The target was a DUF2917 domain-containing protein from an unclassified Rhizobacter, possibly one domain of a longer chain: MNTTDLHPAAISLRKGQIHRIRHGTGQRIEALNGCLWVTIDNDLRDVFVSPGEGFSIDRDADTLVSAMADSSFVVLEPL
The starting binder was a nanobody of 124 residues, numbered straight along the chain rather than by an antibody scheme: QVQLVESGGGLVQAGDSLRVSCAGSGFFSSLRVMGWFRQAPGKEREFVASIFRNGNTDYADSVRGRFTISRDNAESMMYLQMNSLKPEDTAVYYCAAFSRPRSGDLDEDQFEYWGQGTQVTVSS

Every structure and every binding outcome in this talk came out of a prediction model, not a laboratory bench.

The site lay mostly on target strands, with W37 as its centrepiece. Six binder residues rested against that tryptophan: R32 and V33 from the first binding loop (CDR1), F52 from the second (CDR2), and F98, P101 and L106 from the third (CDR3). Around it, the target offered greasy patches at L44, F48, L64 and M68, acids at D41 and D46, and a stretch of backbone at G16. Binder R32 paired with D46 and its side chain hydrogen-bonded to the backbone of I40, D43 and R45. Binder R100 paired with D41, though it also sat near the like-charged R20. S103 and G104 both hydrogen-bonded to the backbone of G16. This starting design was our first template, and each trial was compared with the template of its moment.

In the first trial we scored R to K at position 100 together with L to G at position 106, both in CDR3. Predicted verdict: loss. R100 had paired with target D41 and lain along L64; K100 kept only L64. L106 had covered W37, and G106 held no steady contact. Binder P101 also let go of T39. Glycine has no side chain to cover a tryptophan, which may be part of the reason, but the two changes came together and neither can be blamed alone. The template stayed as it was.

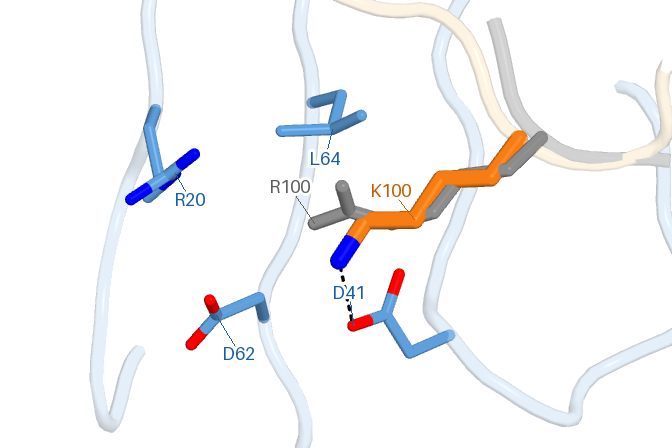
Close-up of R to K at position 100, with the old side chain in gray, the new one in orange and target residues R20, D41, D62 and L64 in blue. The close-ups each come from a single predicted structure, whose polar contacts are dashed; the description keeps to bonds found in a majority of the models.

The second trial was a single change in CDR2, R to M at position 53. The interface with the target was predicted to be plausibly less stable afterwards. R53 had rested against target L44. M53 lost that contact and only grazed D46, an acid to which an uncharged side chain has no opposite charge to offer, and that probably left the position with little to do. The template was kept.

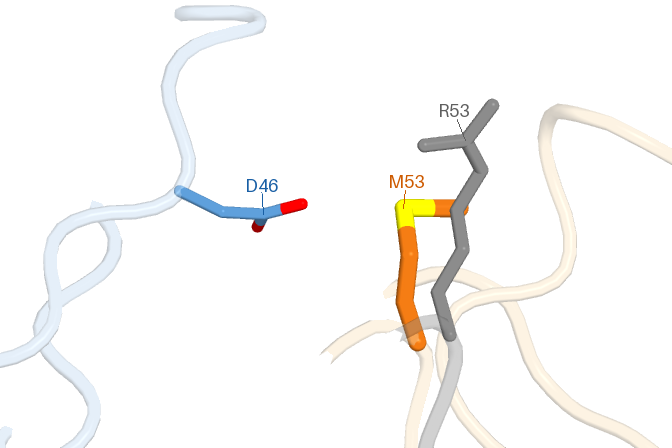
Close-up of R to M at position 53, with the old binder laid onto the new pose and target residue D46 shown.

Next came S to T at position 99 with D to T at position 105, both in CDR3. It was this double variant whose binding was assessed, and that binding was predicted to be stronger than the template's. Position 99 had no steady contact before or after. At 105, the aspartate had only brushed target K15 and G16, while the threonine settled against K15. That firmer contact may have helped, though the pair was never split. Both changes were carried forward into a new template.

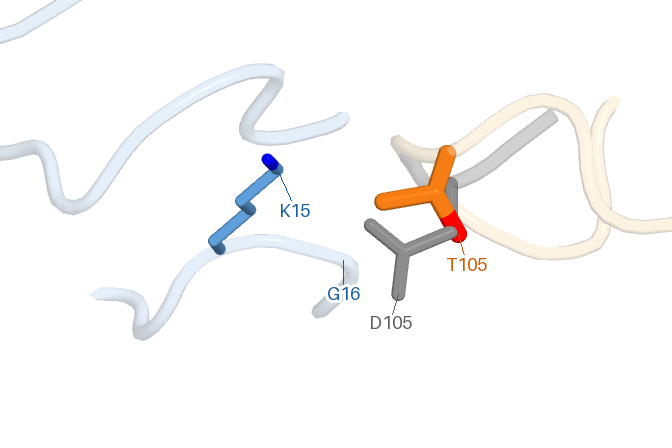
Close-up of D to T at position 105, with target residues K15 and G16.

The fourth trial put V to I at position 33, in CDR1, alongside R to I at position 53, in CDR2. Predicted verdict: loss. I33 still covered W37, and I53 moved from target L44 to F48. The whole pose shifted, though. Binder D58 gained a salt bridge with K15, and the R100 side chain a hydrogen bond to the backbone of I40, but R32 lost its contact with T39 and its hydrogen bonds to the backbone of D43 and R45. Those losses plausibly outweighed the gains. The template did not change.

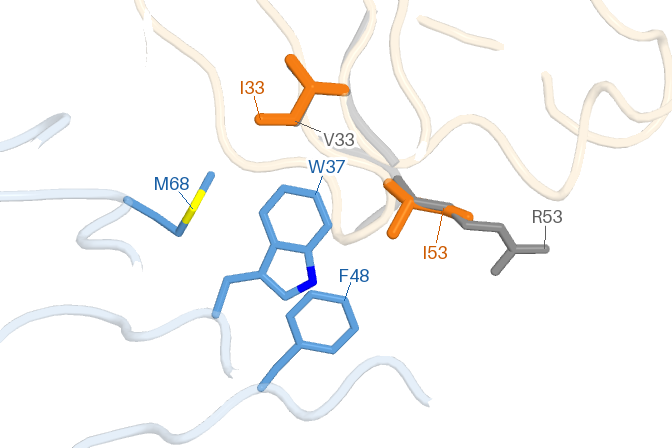
Close-up of V to I at position 33 and R to I at position 53, with the old binder laid onto the new pose and target residues W37, F48 and M68.

Then S to D at position 29, in CDR1, and P to L at position 101, in CDR3. The interface was predicted to be plausibly less stable. S29 had only skimmed target L44, and D29 held nothing steadily. L101 kept W37 and L64 but traded T39 for I18. Elsewhere, R100 lost its salt bridge with D41, R32 its packing against D46, and R53 its contact with L44. The loss of a charge pair may well have mattered, but which change caused it is unclear. The template stood.

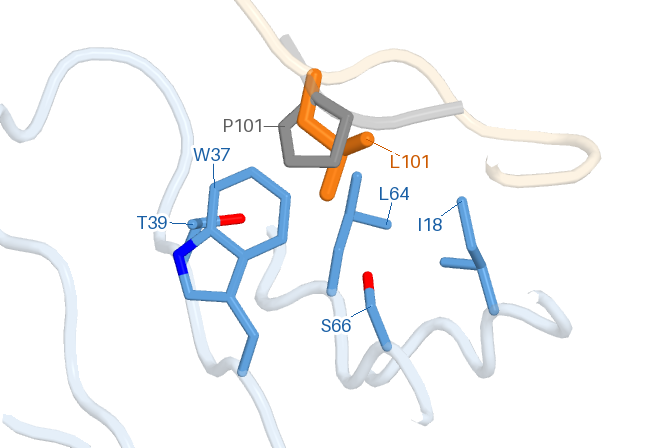
Close-up of P to L at position 101, with target residues I18, W37, T39, L64 and S66.

The sixth trial joined S to L at position 30, in CDR1, with N to I at position 56, in CDR2. Binding of this variant was predicted to be on par with the template's. L30 skimmed target L44 just as the serine had. I56 did more than N56 had done, moving from a light touch on F48 to real packing, as one might expect of a greasy side chain beside a phenylalanine. The extra contact brought no predicted gain, and the template was retained.

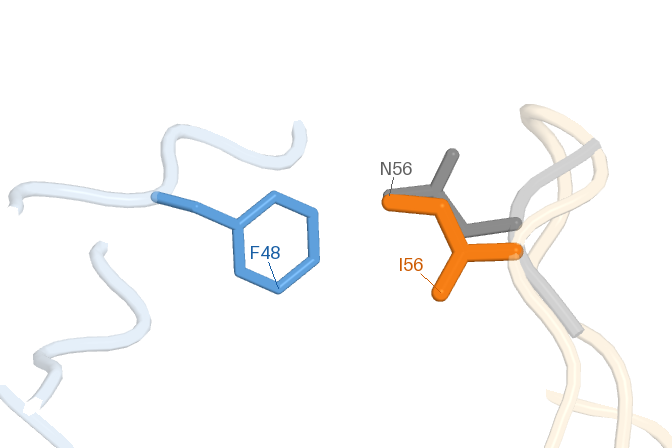
Close-up of N to I at position 56, with target residue F48.

In the seventh trial we scored F to L at position 52, in CDR2, with T to L at position 105, in CDR3. Predicted verdict: loss. F52 had covered target W37 and F48; L52 kept F48, picked up M68 and lost the tryptophan. L105 left K15 for Q17. R53 exchanged L44 packing for a salt bridge with D46 and a hydrogen bond to the backbone of L44, yet S103 and G104 both lost their hydrogen bonds to G16. Leucine is smaller than phenylalanine and not aromatic, so weaker cover on W37 is a fair guess at part of the cost. The template went on unchanged.

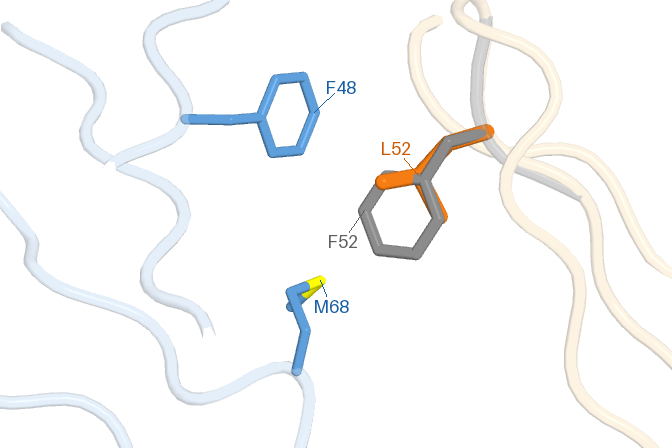
Close-up of F to L at position 52, with the old binder laid onto the new pose and target residues F48 and M68.

The eighth trial changed S to G at position 103 and T to F at position 105, both in CDR3. The interface was predicted to be plausibly less stable. The S103 side chain had hydrogen-bonded to the backbone of target G16; glycine has no side chain to do that, and G103 merely brushed G16 and I18. F105 moved off K15 onto G16 and M68. R53 again gained its salt bridge with D46, and that was evidently not enough. The template remained.

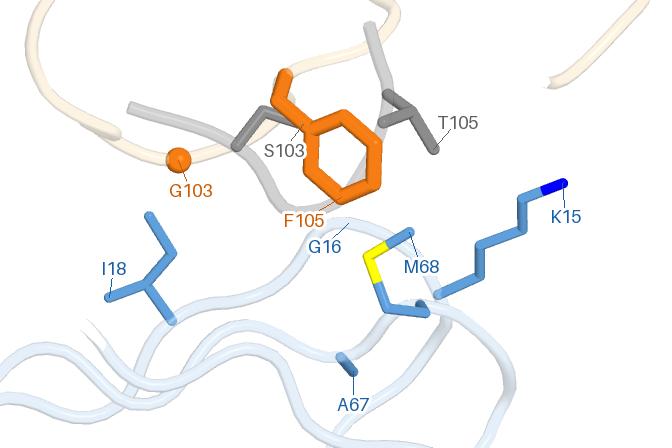
Close-up of T to F at position 105 and S to G at position 103, with target residues K15, G16, I18, A67 and M68.

Next, a single change in CDR3: F to L at position 98. Binding of this variant was predicted to be far weaker than the template's. F98 had rested against target W37. With L98 the model could not settle on a trustworthy placement of the binder, so there were no new contacts to read, and the reason stays open. F98 kept its place in the template.

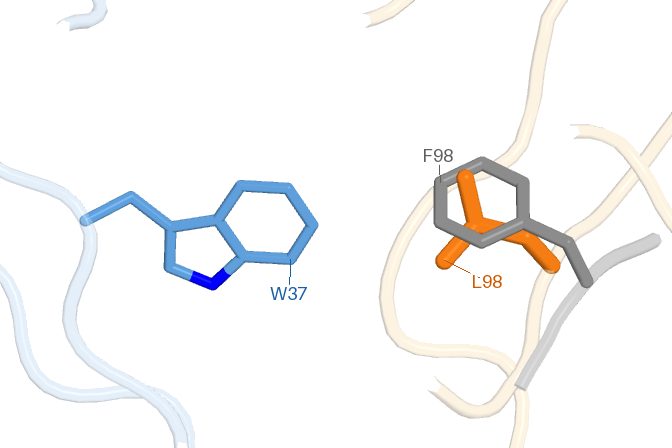
Close-up of F to L at position 98, with target residue W37.

Another single change followed, Q to N at position 110, towards the end of CDR3. Predicted verdict: a heavy loss. Neither side chain held a steady contact with the target, yet the surroundings moved. S103 and G104 lost their hydrogen bonds to G16, and R53 its packing against L44, while R32 and R53 gained hydrogen bonds to the backbone of L44. The contacts don't say why so small a trim, at a residue off the interface, should cost so much. The template kept Q110.

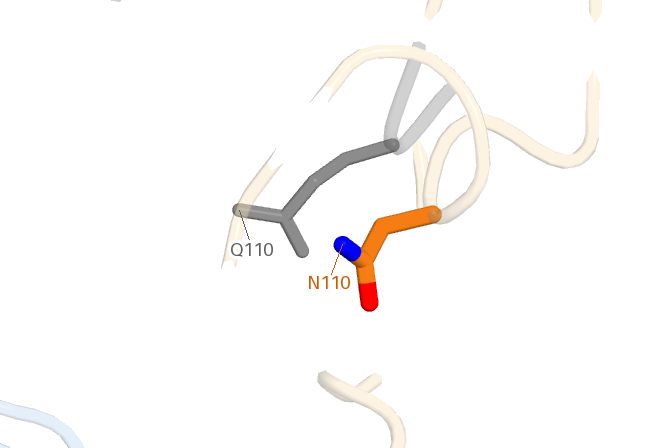
Close-up of Q to N at position 110, where no target residue is close enough to be drawn.

The eleventh trial paired R to N at position 32, in CDR1, with G to F at position 104, in CDR3. The interface was predicted to be plausibly much less stable. R32 had been the busiest residue in the binder, with its salt bridge to target D46 and its hydrogen bonds to the backbone of D43 and R45. G104 had held G16 backbone to backbone. No reliable pose came back. Asparagine is neutral and cannot replace the charge pair with D46, which may be one reason, but the phenylalanine could equally have done the damage. The template was untouched.

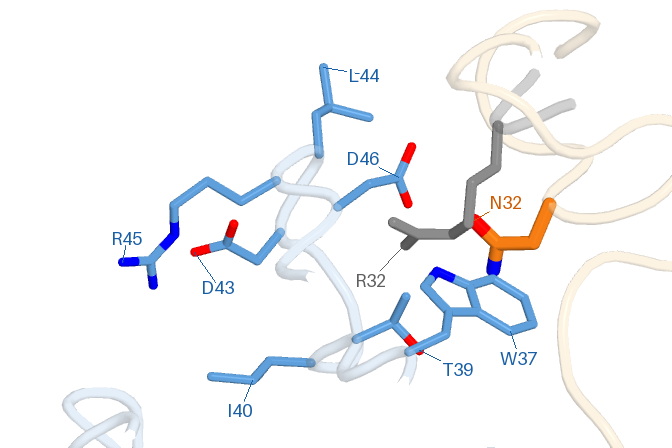
Close-up of R to N at position 32, with target residues W37, T39, I40, D43, L44, R45 and D46.

Then N to I at position 56 returned, this time with S to D at position 103. Binding was predicted to be on par with the template's. I56 again covered target F48. D103 gave up the hydrogen bond to G16 and formed a salt bridge with R20, opposite charges meeting. The pose shifted, costing G104 its bond to G16, R53 its L44 contact and R100 its L64 contact, while R32 gained contacts at L44. Gains and losses plausibly cancelled. The template stayed.

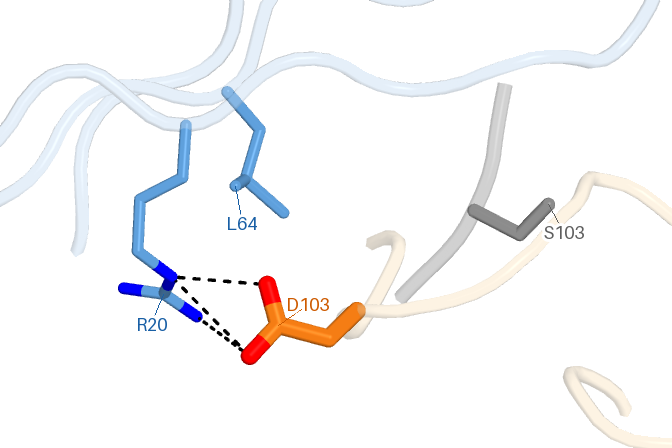
Close-up of S to D at position 103, with the old binder laid onto the new pose and target residues R20 and L64.

The thirteenth trial combined two changes already seen singly: F to L at position 98 and Q to N at position 110. Predicted verdict: gain. That is striking, since each alone had been predicted to be far worse. The contacts hardly explain it. L98 and N110 both just grazed target W37, R32 lost W37 but gained a hydrogen bond to the backbone of I40, and P101 lost L64. The two positions evidently depend on each other in the model. Both changes entered the new template.

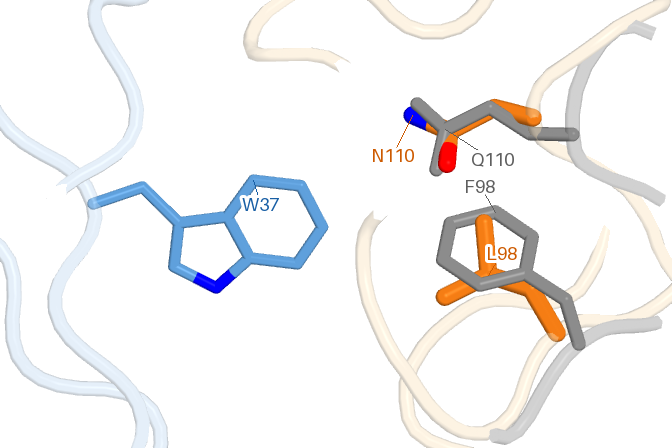
Close-up of F to L at position 98 and Q to N at position 110, with target residue W37.

On that template came N to I at position 56 with T to D at position 105, the latter restoring the starting residue. The interface was predicted to be plausibly much less stable. I56 covered target F48 as before, D105 still rested against K15, and F52 even gained M68. An acid beside a lysine looks suitable on paper, so the contacts leave this result unexplained. The template held.

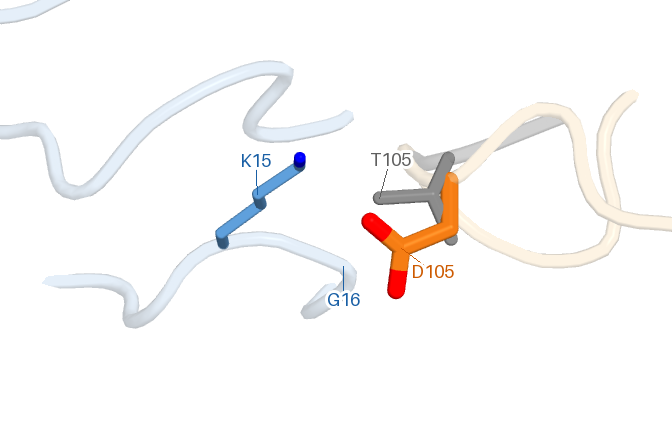
Close-up of T to D at position 105, with target residues K15 and G16.

Next, R to L at position 32 and S to F at position 103. Binding of this variant was predicted to be far weaker than the template's. R32 had held target D46 by charge and the backbone of I40, D43 and R45 by hydrogen bonds; S103 had held G16. Again the model gave no pose worth trusting. Leucine can neither pair with an acid nor hydrogen-bond through its side chain, a likely part of the trouble, though F103 came in at the same time. The template was kept.

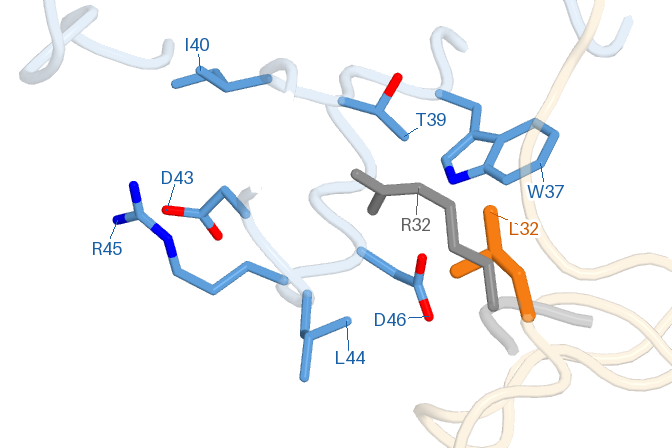
Close-up of R to L at position 32, with target residues W37, T39, I40, D43, L44, R45 and D46.

The sixteenth trial was one change in CDR2, N to R at position 56. Predicted verdict: gain. N56 had only skimmed target F48, and R56 lay firmly against it. Isoleucine had reached F48 too without any predicted benefit, so that contact alone cannot be the explanation; the arginine's length or charge may add something the contacts don't show. R56 joined the template.

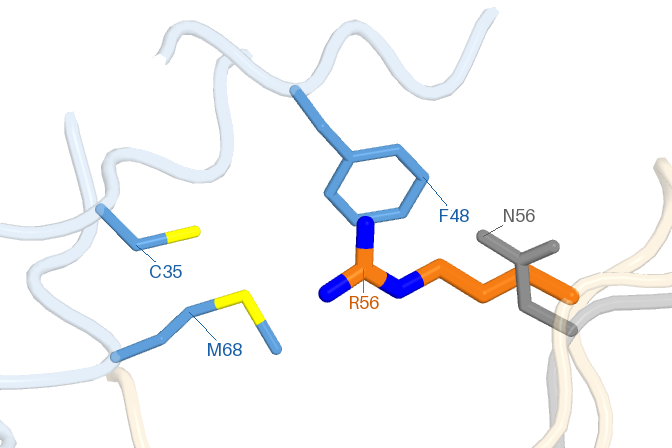
Close-up of N to R at position 56, with target residues C35, F48 and M68.

Then F to Y at position 52 with L to F at position 98, which brought back the starting residue at 98. The interface was predicted to be plausibly much less stable. Y52 kept target W37 and F48 but swapped D46 for M68. F98 covered W37 again, and R32 regained W37 and D46 packing but lost its hydrogen bond to I40. P101 lost T39. This variant also put F98 back beside N110, the pairing that had fared so badly before, which may account for some of the drop. The template kept F52 and L98.

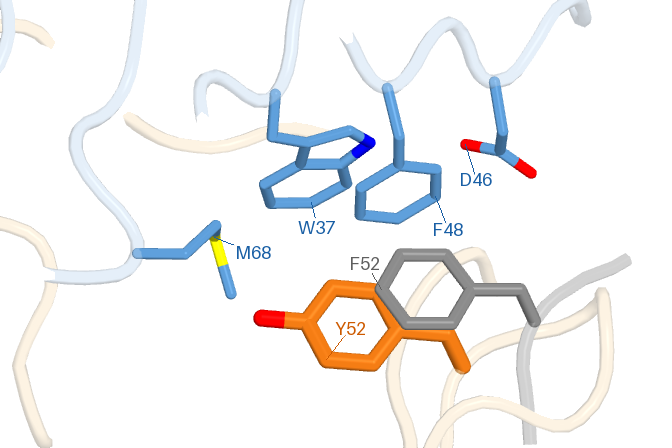
Close-up of F to Y at position 52, with target residues W37, D46, F48 and M68.

The eighteenth trial joined N to R at position 54, in CDR2, and L to V at position 106, in CDR3. Binding was predicted to be weaker than the template's. N54 had skimmed target D46 and F48, and R54 held neither steadily. L106 had covered W37; V106, a smaller side chain, did not, and that lost cover plausibly contributed. The template was unchanged.

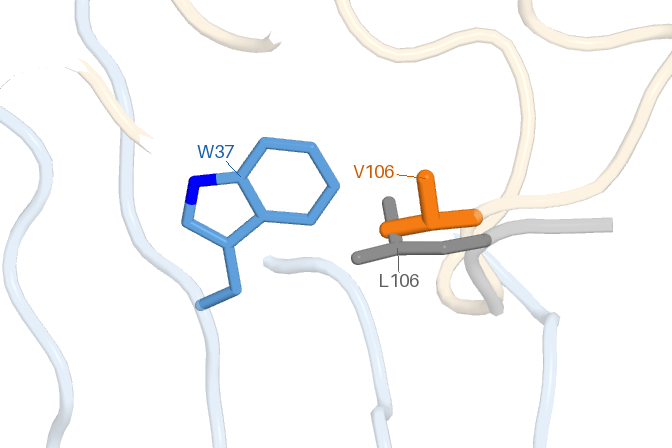
Close-up of L to V at position 106, with target residue W37.

After that came S to P at position 30, in CDR1, and P to G at position 101, in CDR3. Predicted verdict: a heavy loss. S30 had only skimmed target L44, but P101 had rested against W37 and T39. No dependable pose emerged. Glycine has no side chain to cover those residues, a plausible cause, though P30 was not tested apart from it. The template stood.

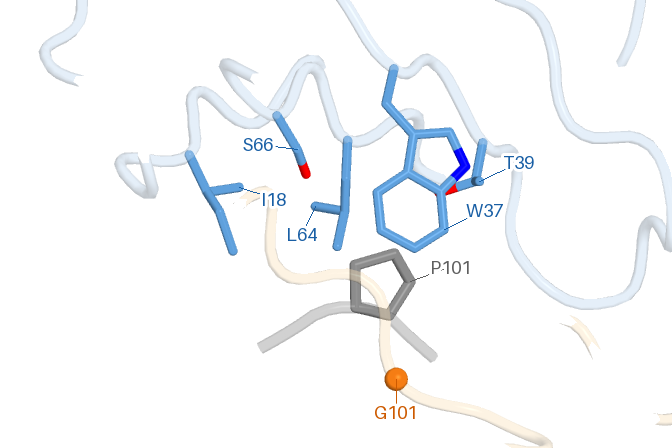
Close-up of P to G at position 101, with target residues I18, W37, T39, L64 and S66.

That was the last trial, so the best design was the template set by N to R at position 56. It also carried S99T, D105T, F98L and Q110N, and its predicted binding was far stronger than the starting design's, with a confidently modelled interface: QVQLVESGGGLVQAGDSLRVSCAGSGFFSSLRVMGWFRQAPGKEREFVASIFRNGRTDYADSVRGRFTISRDNAESMMYLQMNSLKPEDTAVYYCAALTRPRSGTLDEDNFEYWGQGTQVTVSS

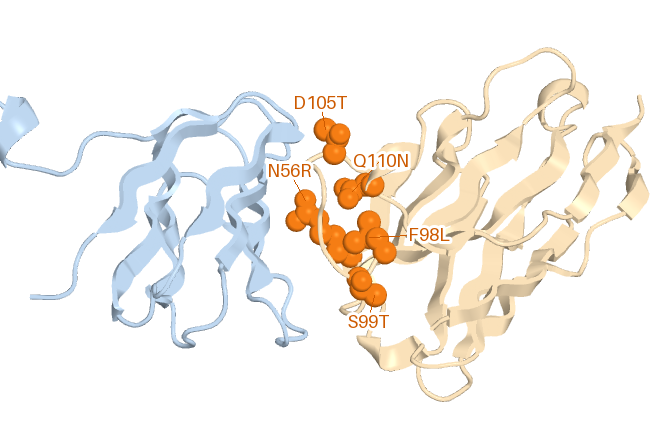
The whole final complex, with the target in pale blue, the binder in pale orange and the side chains that differ from the start as orange spheres.

So what does this target want from a binder? The predictions favor a snug cover over W37, built from F52, V33, P101 and L106. Leucine or tyrosine at 52, leucine or glycine at 101, and glycine or valine at 106 all went with losses, though always beside a second change. They favor arginine at 32, long and positive, to reach D46 and the nearby backbone; both neutral replacements did very badly, again in pairs. Arginine at 53 is better supported, because methionine lost on its own. Arginine at 100 suits D41, with lysine tested only in a pair.

Along G16, the predictions favor a small residue at 104 and a small polar one at 103. Aspartate at 103 was tolerated in one pair, while glycine and phenylalanine there went with losses. At 105, threonine against K15 looks best so far; leucine, phenylalanine and aspartate all came with losses, none of them isolated. At 56, arginine earned its gain alone, and isoleucine offered no clear advantage.

What to avoid, then, is trimming the cover on W37, neutralising R32, or putting bulk at G104. And treat 98 and 110 as a pair: leucine with asparagine was favored, phenylalanine with glutamine served the earlier templates, and the mixed combinations were predicted to be far worse. A change that fails alone may still be worth trying with a partner.